The target was profilin from a freshwater mussel of the family Unionidae. Profilins are small actin-binding proteins. The site lay across several strands, with neighboring loops and part of a helix, and offered both nonpolar and charged side chains.

Target sequence: MSETSWDSYLDELKKTGKIERAALIDHEGSVLTVTPGLKLTVDEVKGILTTLAHKYTRLIKLNIGQEVFTCFQNVHNNDILIGRAEKQMLTIQKCKEFVVVGLADFDSPGSCIYEVTSSNITY

The starting design, a helical minibinder of 69 residues: SDEEEVEELVEELEEIIEELDNPHLRRFVKSFLEQVREDPEGAEEKKEAVKFLKEFLEEYIRRKREARQ

The two are predicted to dock like this:
Amino acid sequence: MSETSWDSYLDELKKTGKIERAALIDHEGSVLTVTPGLKLTVDEVKGILTTLAHKYTRLIKLNIGQEVFTCFQNVHNNDILIGRAEKQMLTIQKCKEFVVVGLADFDSPGSCIYEVTSSNITY
Amino acid sequence: SDEEEVEELVEELEEIIEELDNPHLRRFVKSFLEQVREDPEGAEEKKEAVKFLKEFLEEYIRRKREARQ
């Protein structure tokens, strides 16, 4: 996928109005693209990649955009993390070429999970 | 005991799962419950995880019902 395609992918995620902020991260720890209002620090990105590299069977704390999310990961599907802060929902999906980070208001957590992980989104 | 509490929470959660209308969320939660049952960790860690998930899903259902009004 070309670099201009990264912005298009995030634009498609935001079109539904259910994902407020998002980012794409490569597997090397670089932020490929990010929506306005979300800033991922180097430590936050490292935390995401480290967590995805392991199979955790318990709750995990991640800092995303300077907010702490309590997250869980499925041992049979360690490509997906789902998390919650007080007012925010987080879904992280490991894909072949990148990692998708999606943030939404906790009013639509099922939609946040669906939009990030949808089998119908192709790139 | 913590083991009894985990079993009670899992049973409650299984009932909640059947009420979910989102198949992706339902599939993910079912997979997570299987993970908890297979986990060799102690009952306290399992209880914390299942309790968190139950609260997550209950809030999801509550907000979805409010949105339909």

All structures and binding effects described here were predicted by computation, and none was measured. Each step tested one substitution in the binder against the baseline, the best design up to that point.

## Step 1: Glu59 to Val

Glutamate 59 in the binder's third helix was changed to valine. The starting design had no reliable placement on profilin, so the glutamate had no assignable partners. The predicted effect on binding was negligible, and the baseline stood. The variant could not be placed either, leaving no contacts to interpret.

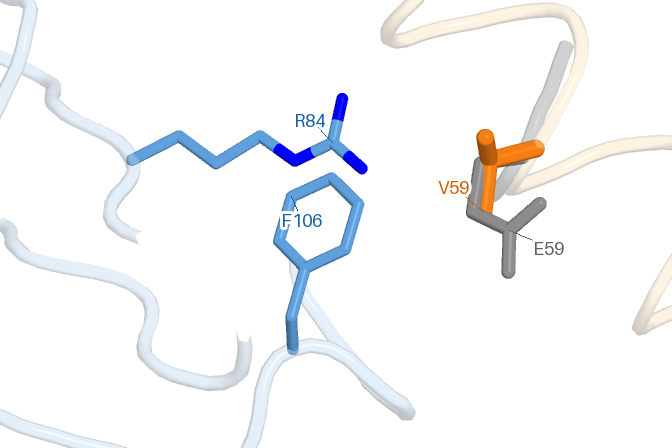
Glutamate 59 to valine near target Arg84 and Phe106, with the old side chain gray, the new one orange and target residues blue. Here and below, any dashes link polar atoms that lie close in one sampled model; a bond that most other predictions lack is treated as absent in the text.

## Step 2: Leu25 to Phe

Leucine 25 in the second helix, likewise without known partners, became phenylalanine. The effect on computed binding was favorable, and the substitution was kept. The binder now had a defined position, with the ring against target Ile82 and Ile113. A larger nonpolar side chain probably helped anchor it on this hydrophobic patch.

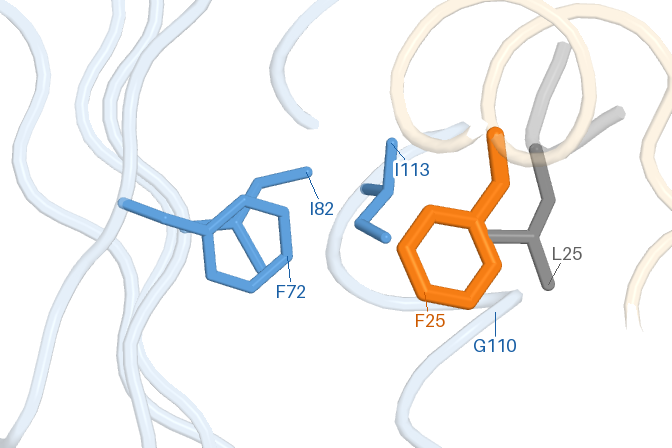
Leucine 25 to phenylalanine, with target Phe72, Ile82, Gly110 and Ile113.

## Step 3: Asn22 to His

Asparagine 22, a binder loop residue hydrogen-bonded to the backbone of target Gly110, became histidine. Binding was expected to suffer, so asparagine stayed. The binder's placement became uncertain, perhaps because the bulkier ring could not reproduce that hydrogen bond.

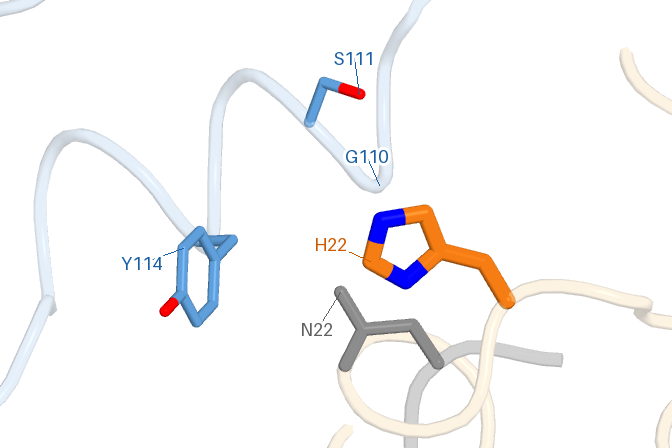
Asparagine 22 to histidine, with target Gly110, Ser111 and Tyr114.

## Step 4: Phe25 to Val

Phenylalanine 25, which rested on target Ile82 and Ile113, was changed to valine. The model indicated impaired binding, and the substitution was dropped. No dependable arrangement of the complex remained, suggesting that valine was too small to replace the ring.

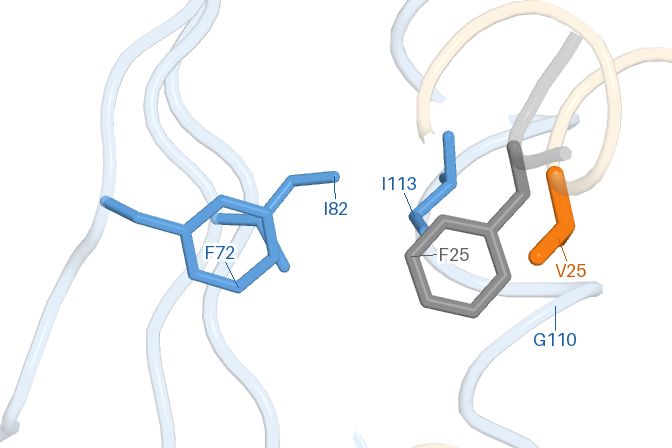
Phenylalanine 25 to valine, with target Phe72, Ile82, Gly110 and Ile113.

## Step 5: Gln35 to Met

Glutamine 35 in the second helix became methionine. It had hydrogen-bonded to the target backbone at Tyr56, Gln73 and Val75, and lain against Asn74 and Val75. Predicted affinity fell far below the baseline, which was retained. The variant had no trustworthy placement, probably because methionine, though similar in length, lacks the amide that made those bonds.

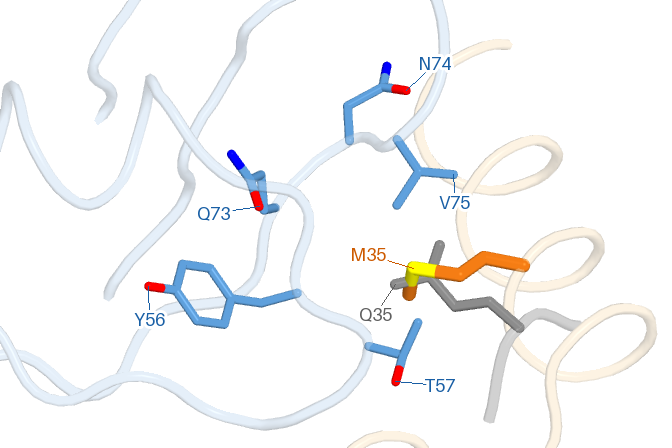
Glutamine 35 to methionine, with target Tyr56, Gln73, Asn74 and Val75.

## Step 6: Phe56 to Trp

Phenylalanine 56 in the third helix, which touched target Phe72, Ile82, Arg84, Met89 and Phe106, became tryptophan. The variant was predicted to outperform the baseline and replaced it. Tryptophan kept those partners and added target Gly83, so the larger ring probably filled the site more fully.

Elsewhere, binder Glu59 gained a salt bridge to target Arg84, binder Glu45 lost one to target Arg58, and binder Phe25 traded target Ile113 for Pro109.

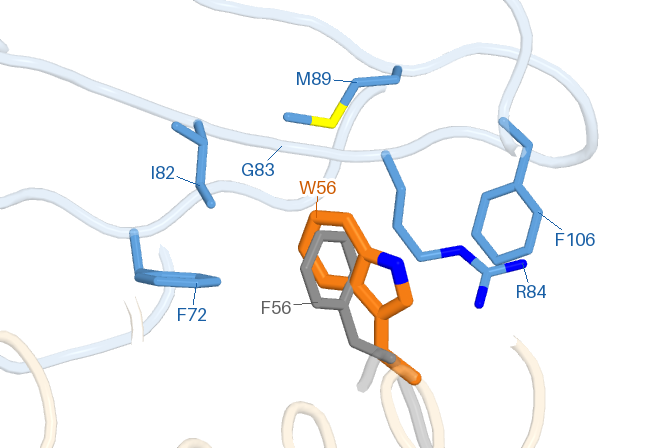
Phenylalanine 56 to tryptophan, with target Phe72, Ile82, Gly83, Arg84, Met89 and Phe106.

## Step 7: Phe32 to Leu

Phenylalanine 32 in the second helix, lying against target Thr57 and Phe72, became leucine. The prediction was unfavorable, and the baseline stood. Leucine still touched target Phe72 but exchanged Thr57 for Asn74, suggesting that an aromatic ring better spanned the gap between loop and strand.

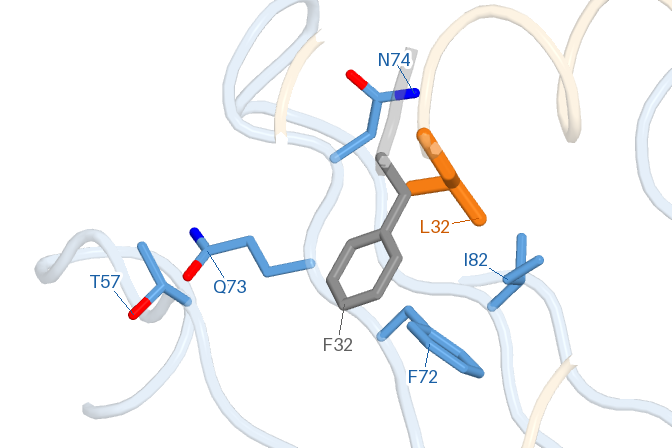
Phenylalanine 32 to leucine, with target Thr57, Phe72 and Asn74.

## Step 8: Glu38 to Phe

Glutamate 38 in the second helix, which only grazed target His76, became phenylalanine. The effect on modelled binding was neutral, and glutamate stayed. The ring found no lasting partner, so this position apparently offered little nonpolar surface to cover.

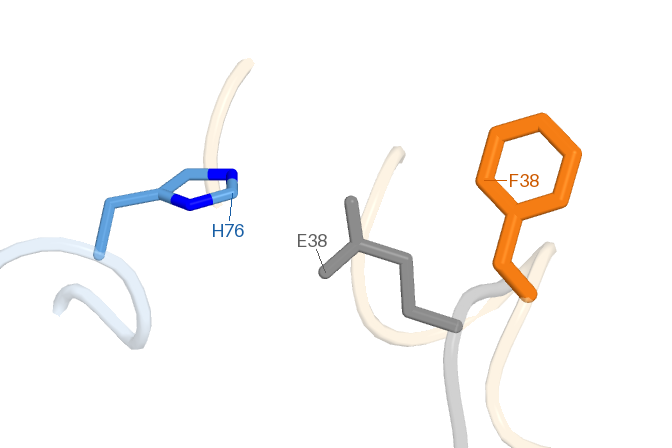
Glutamate 38 to phenylalanine, with target His76.

## Step 9: Phe32 to Tyr

Phenylalanine 32, still against target Thr57 and Phe72, was changed to tyrosine. Binding was expected to improve greatly, and this became the baseline. Tyrosine preserved both contacts and hydrogen-bonded to the backbone of target Thr57, a residue that binder Val36 now also touched. The hydroxyl probably secured the loop without sacrificing the ring's fit.

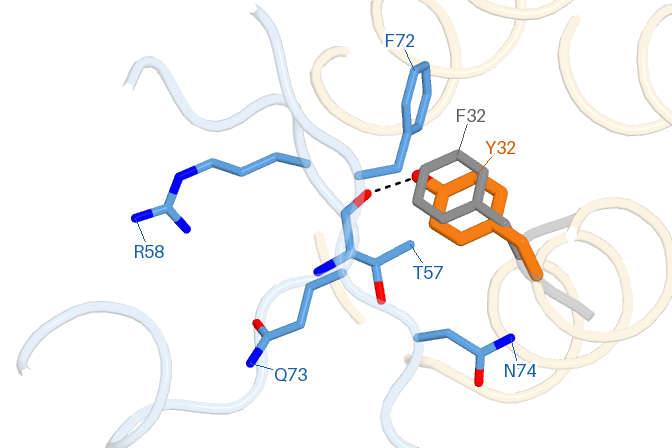
Phenylalanine 32 to tyrosine, with target Thr57, Arg58 and Phe72.

## Step 10: Trp56 to Glu

Tryptophan 56, seated among target Phe72, Ile82, Gly83, Arg84, Met89 and Phe106, became glutamate. The model indicated severely impaired binding, so tryptophan stayed. Glutamate reached only target Arg84, forming a salt bridge while binder Glu59 lost its own. Exchanging one charge pair for another apparently did little to offset the lost nonpolar contact.

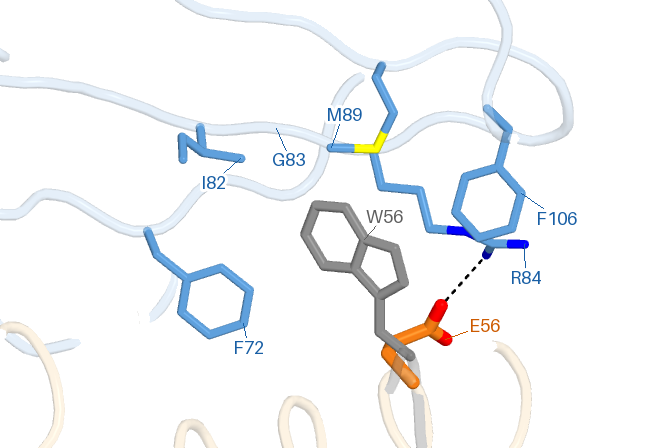
Tryptophan 56 to glutamate, with target Phe72, Ile82, Arg84, Met89 and Phe106.

## Step 11: Asn22 to Asp

Asparagine 22, which by now simply touched target Gly110, became aspartate. Predicted affinity rose above the baseline, and the substitution was carried forward. Aspartate hydrogen-bonded to the backbone of that glycine, and binder His24 gained contact with it too. A compact, charged acceptor probably suited this backbone better than asparagine or histidine did.

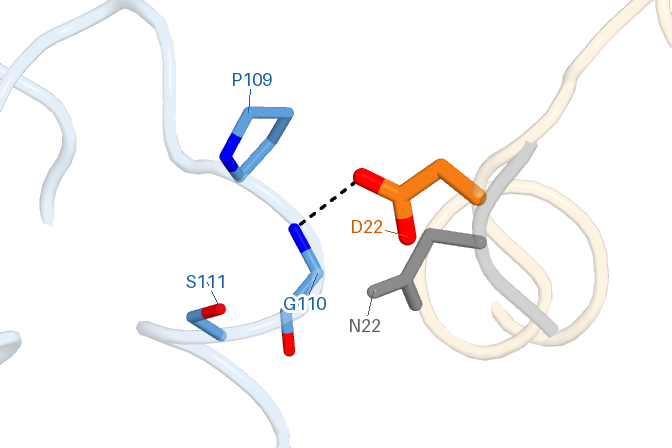
Asparagine 22 to aspartate, with target Pro109, Gly110 and Ser111.

## Step 12: Phe25 to Met

Phenylalanine 25, now resting on target Pro109, became methionine. The baseline remained the better predicted binder. Methionine touched target Ile82 instead, and binder Phe28 lost target Ile113. A flexible chain may have supported this patch less well than a rigid ring.

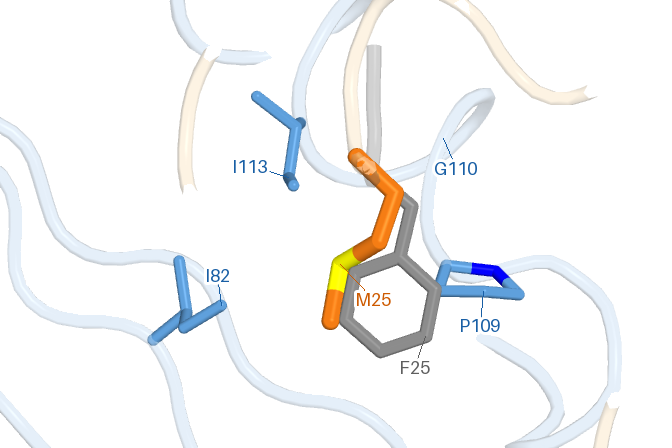
Phenylalanine 25 to methionine, with target Ile82, Pro109 and Ile113.

## Step 13: Phe52 to Asp

Phenylalanine 52 in the third helix, which contacted target Leu59, Thr70, Phe72 and Arg84, became aspartate. The prediction was strongly unfavorable, and phenylalanine stayed. Aspartate formed a salt bridge with target Arg58 but kept only Leu59 of the former partners. Binder Gln35 and Asp39 also lost hydrogen bonds to target Tyr56 and Thr57, respectively. The ring probably both covered the strands and steadied neighboring contacts.

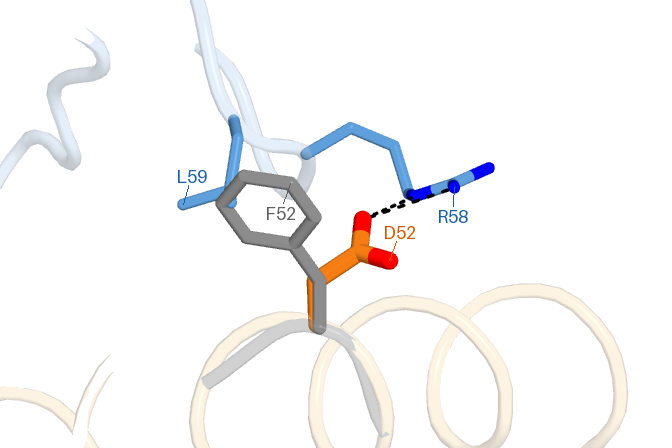
Phenylalanine 52 to aspartate, with target Arg58 and Leu59 and the old binder superimposed on the new pose.

## Step 14: Ala49 to Gln

Alanine 49 in the third helix, which touched target Leu59, became glutamine. The effect on computed binding was detrimental, and alanine stayed. Glutamine reached target Thr57, Arg58 and Phe72 and hydrogen-bonded to the Thr57 backbone. However, binder Phe28 lost target Asn74 and Ile80, and binder Ser31 lost its hydrogen bond to Asn74. The longer side chain may have gained its contacts by displacing the second helix.

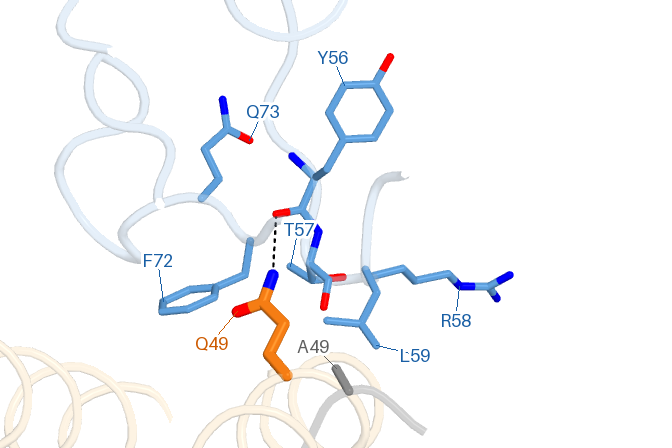
Alanine 49 to glutamine, with target Thr57, Arg58, Leu59 and Phe72.

## Step 15: Lys64 to Glu

Lysine 64 in the third helix, hydrogen-bonded to the backbone of target Asp107, became glutamate. Binding was expected to stay about the same, and the baseline was retained. Glutamate made no persistent contact with the target. Either the lysine's bond contributed little or shifts elsewhere compensated, such as binder Phe25 reaching target Ile82.

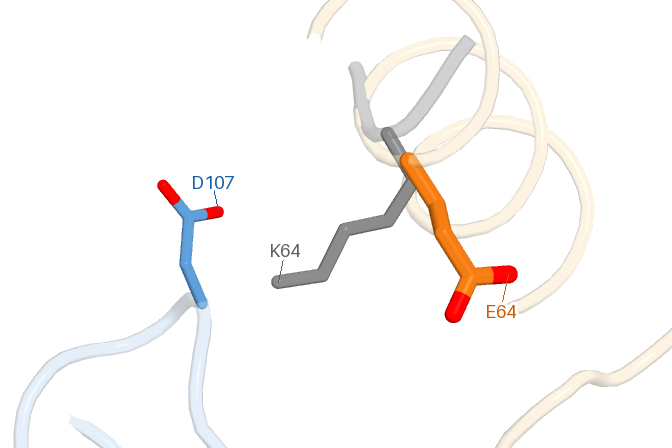
Lysine 64 to glutamate, with target Asp107.

## Step 16: Phe25 to Ile

Phenylalanine 25, still on target Pro109, became isoleucine. The model indicated weaker binding, so phenylalanine stayed. Isoleucine touched target Pro109 and Gly110, but binder Phe28 lost target Ile113 and binder Phe52 lost target Arg84. With leucine, valine and methionine also trailing phenylalanine, aromatic shape seemed to matter beyond hydrophobicity alone.

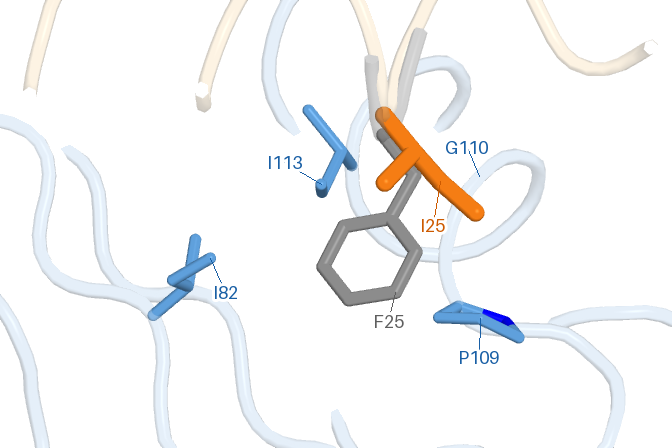
Phenylalanine 25 to isoleucine, with target Ile82, Pro109, Gly110 and Ile113.

## What the predictions favored

The best design combined leucine 25 to phenylalanine, phenylalanine 56 to tryptophan, phenylalanine 32 to tyrosine and asparagine 22 to aspartate. It had a confidently modelled interface and was predicted to bind far better than the start.

Final sequence: SDEEEVEELVEELEEIIEELDDPHFRRFVKSYLEQVREDPEGAEEKKEAVKFLKEWLEEYIRRKREARQ

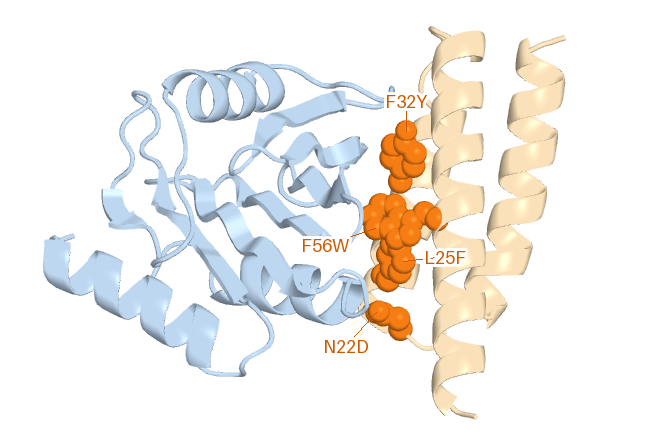
The final complex, with profilin pale blue, the binder pale orange and side chains that differ from the start as orange spheres.

The predictions favored an aromatic binder face, with Phe52 and Trp56 over the target's strands and Phe25 beside its helix. Binder Phe28 also lay across the strands, although it was never varied. Around these rings, the preferred polar groups were those that hydrogen-bonded to the target's backbone: a short carboxylate at binder position 22, a tyrosine hydroxyl at 32 and a glutamine amide at 35. Small alanine was preferred to glutamine at 49, while the substitutions tried at 38 and 64 made little difference. Binder Glu59 was varied only before its salt bridge appeared, so its final contribution remained untested.

The predictions argued against replacing interface rings with aliphatic or acidic side chains, removing the amide at 35, or adding bulk at 22 or 49. A new salt bridge or hydrogen bond did not improve predicted binding when it came at the expense of the surrounding nonpolar fit.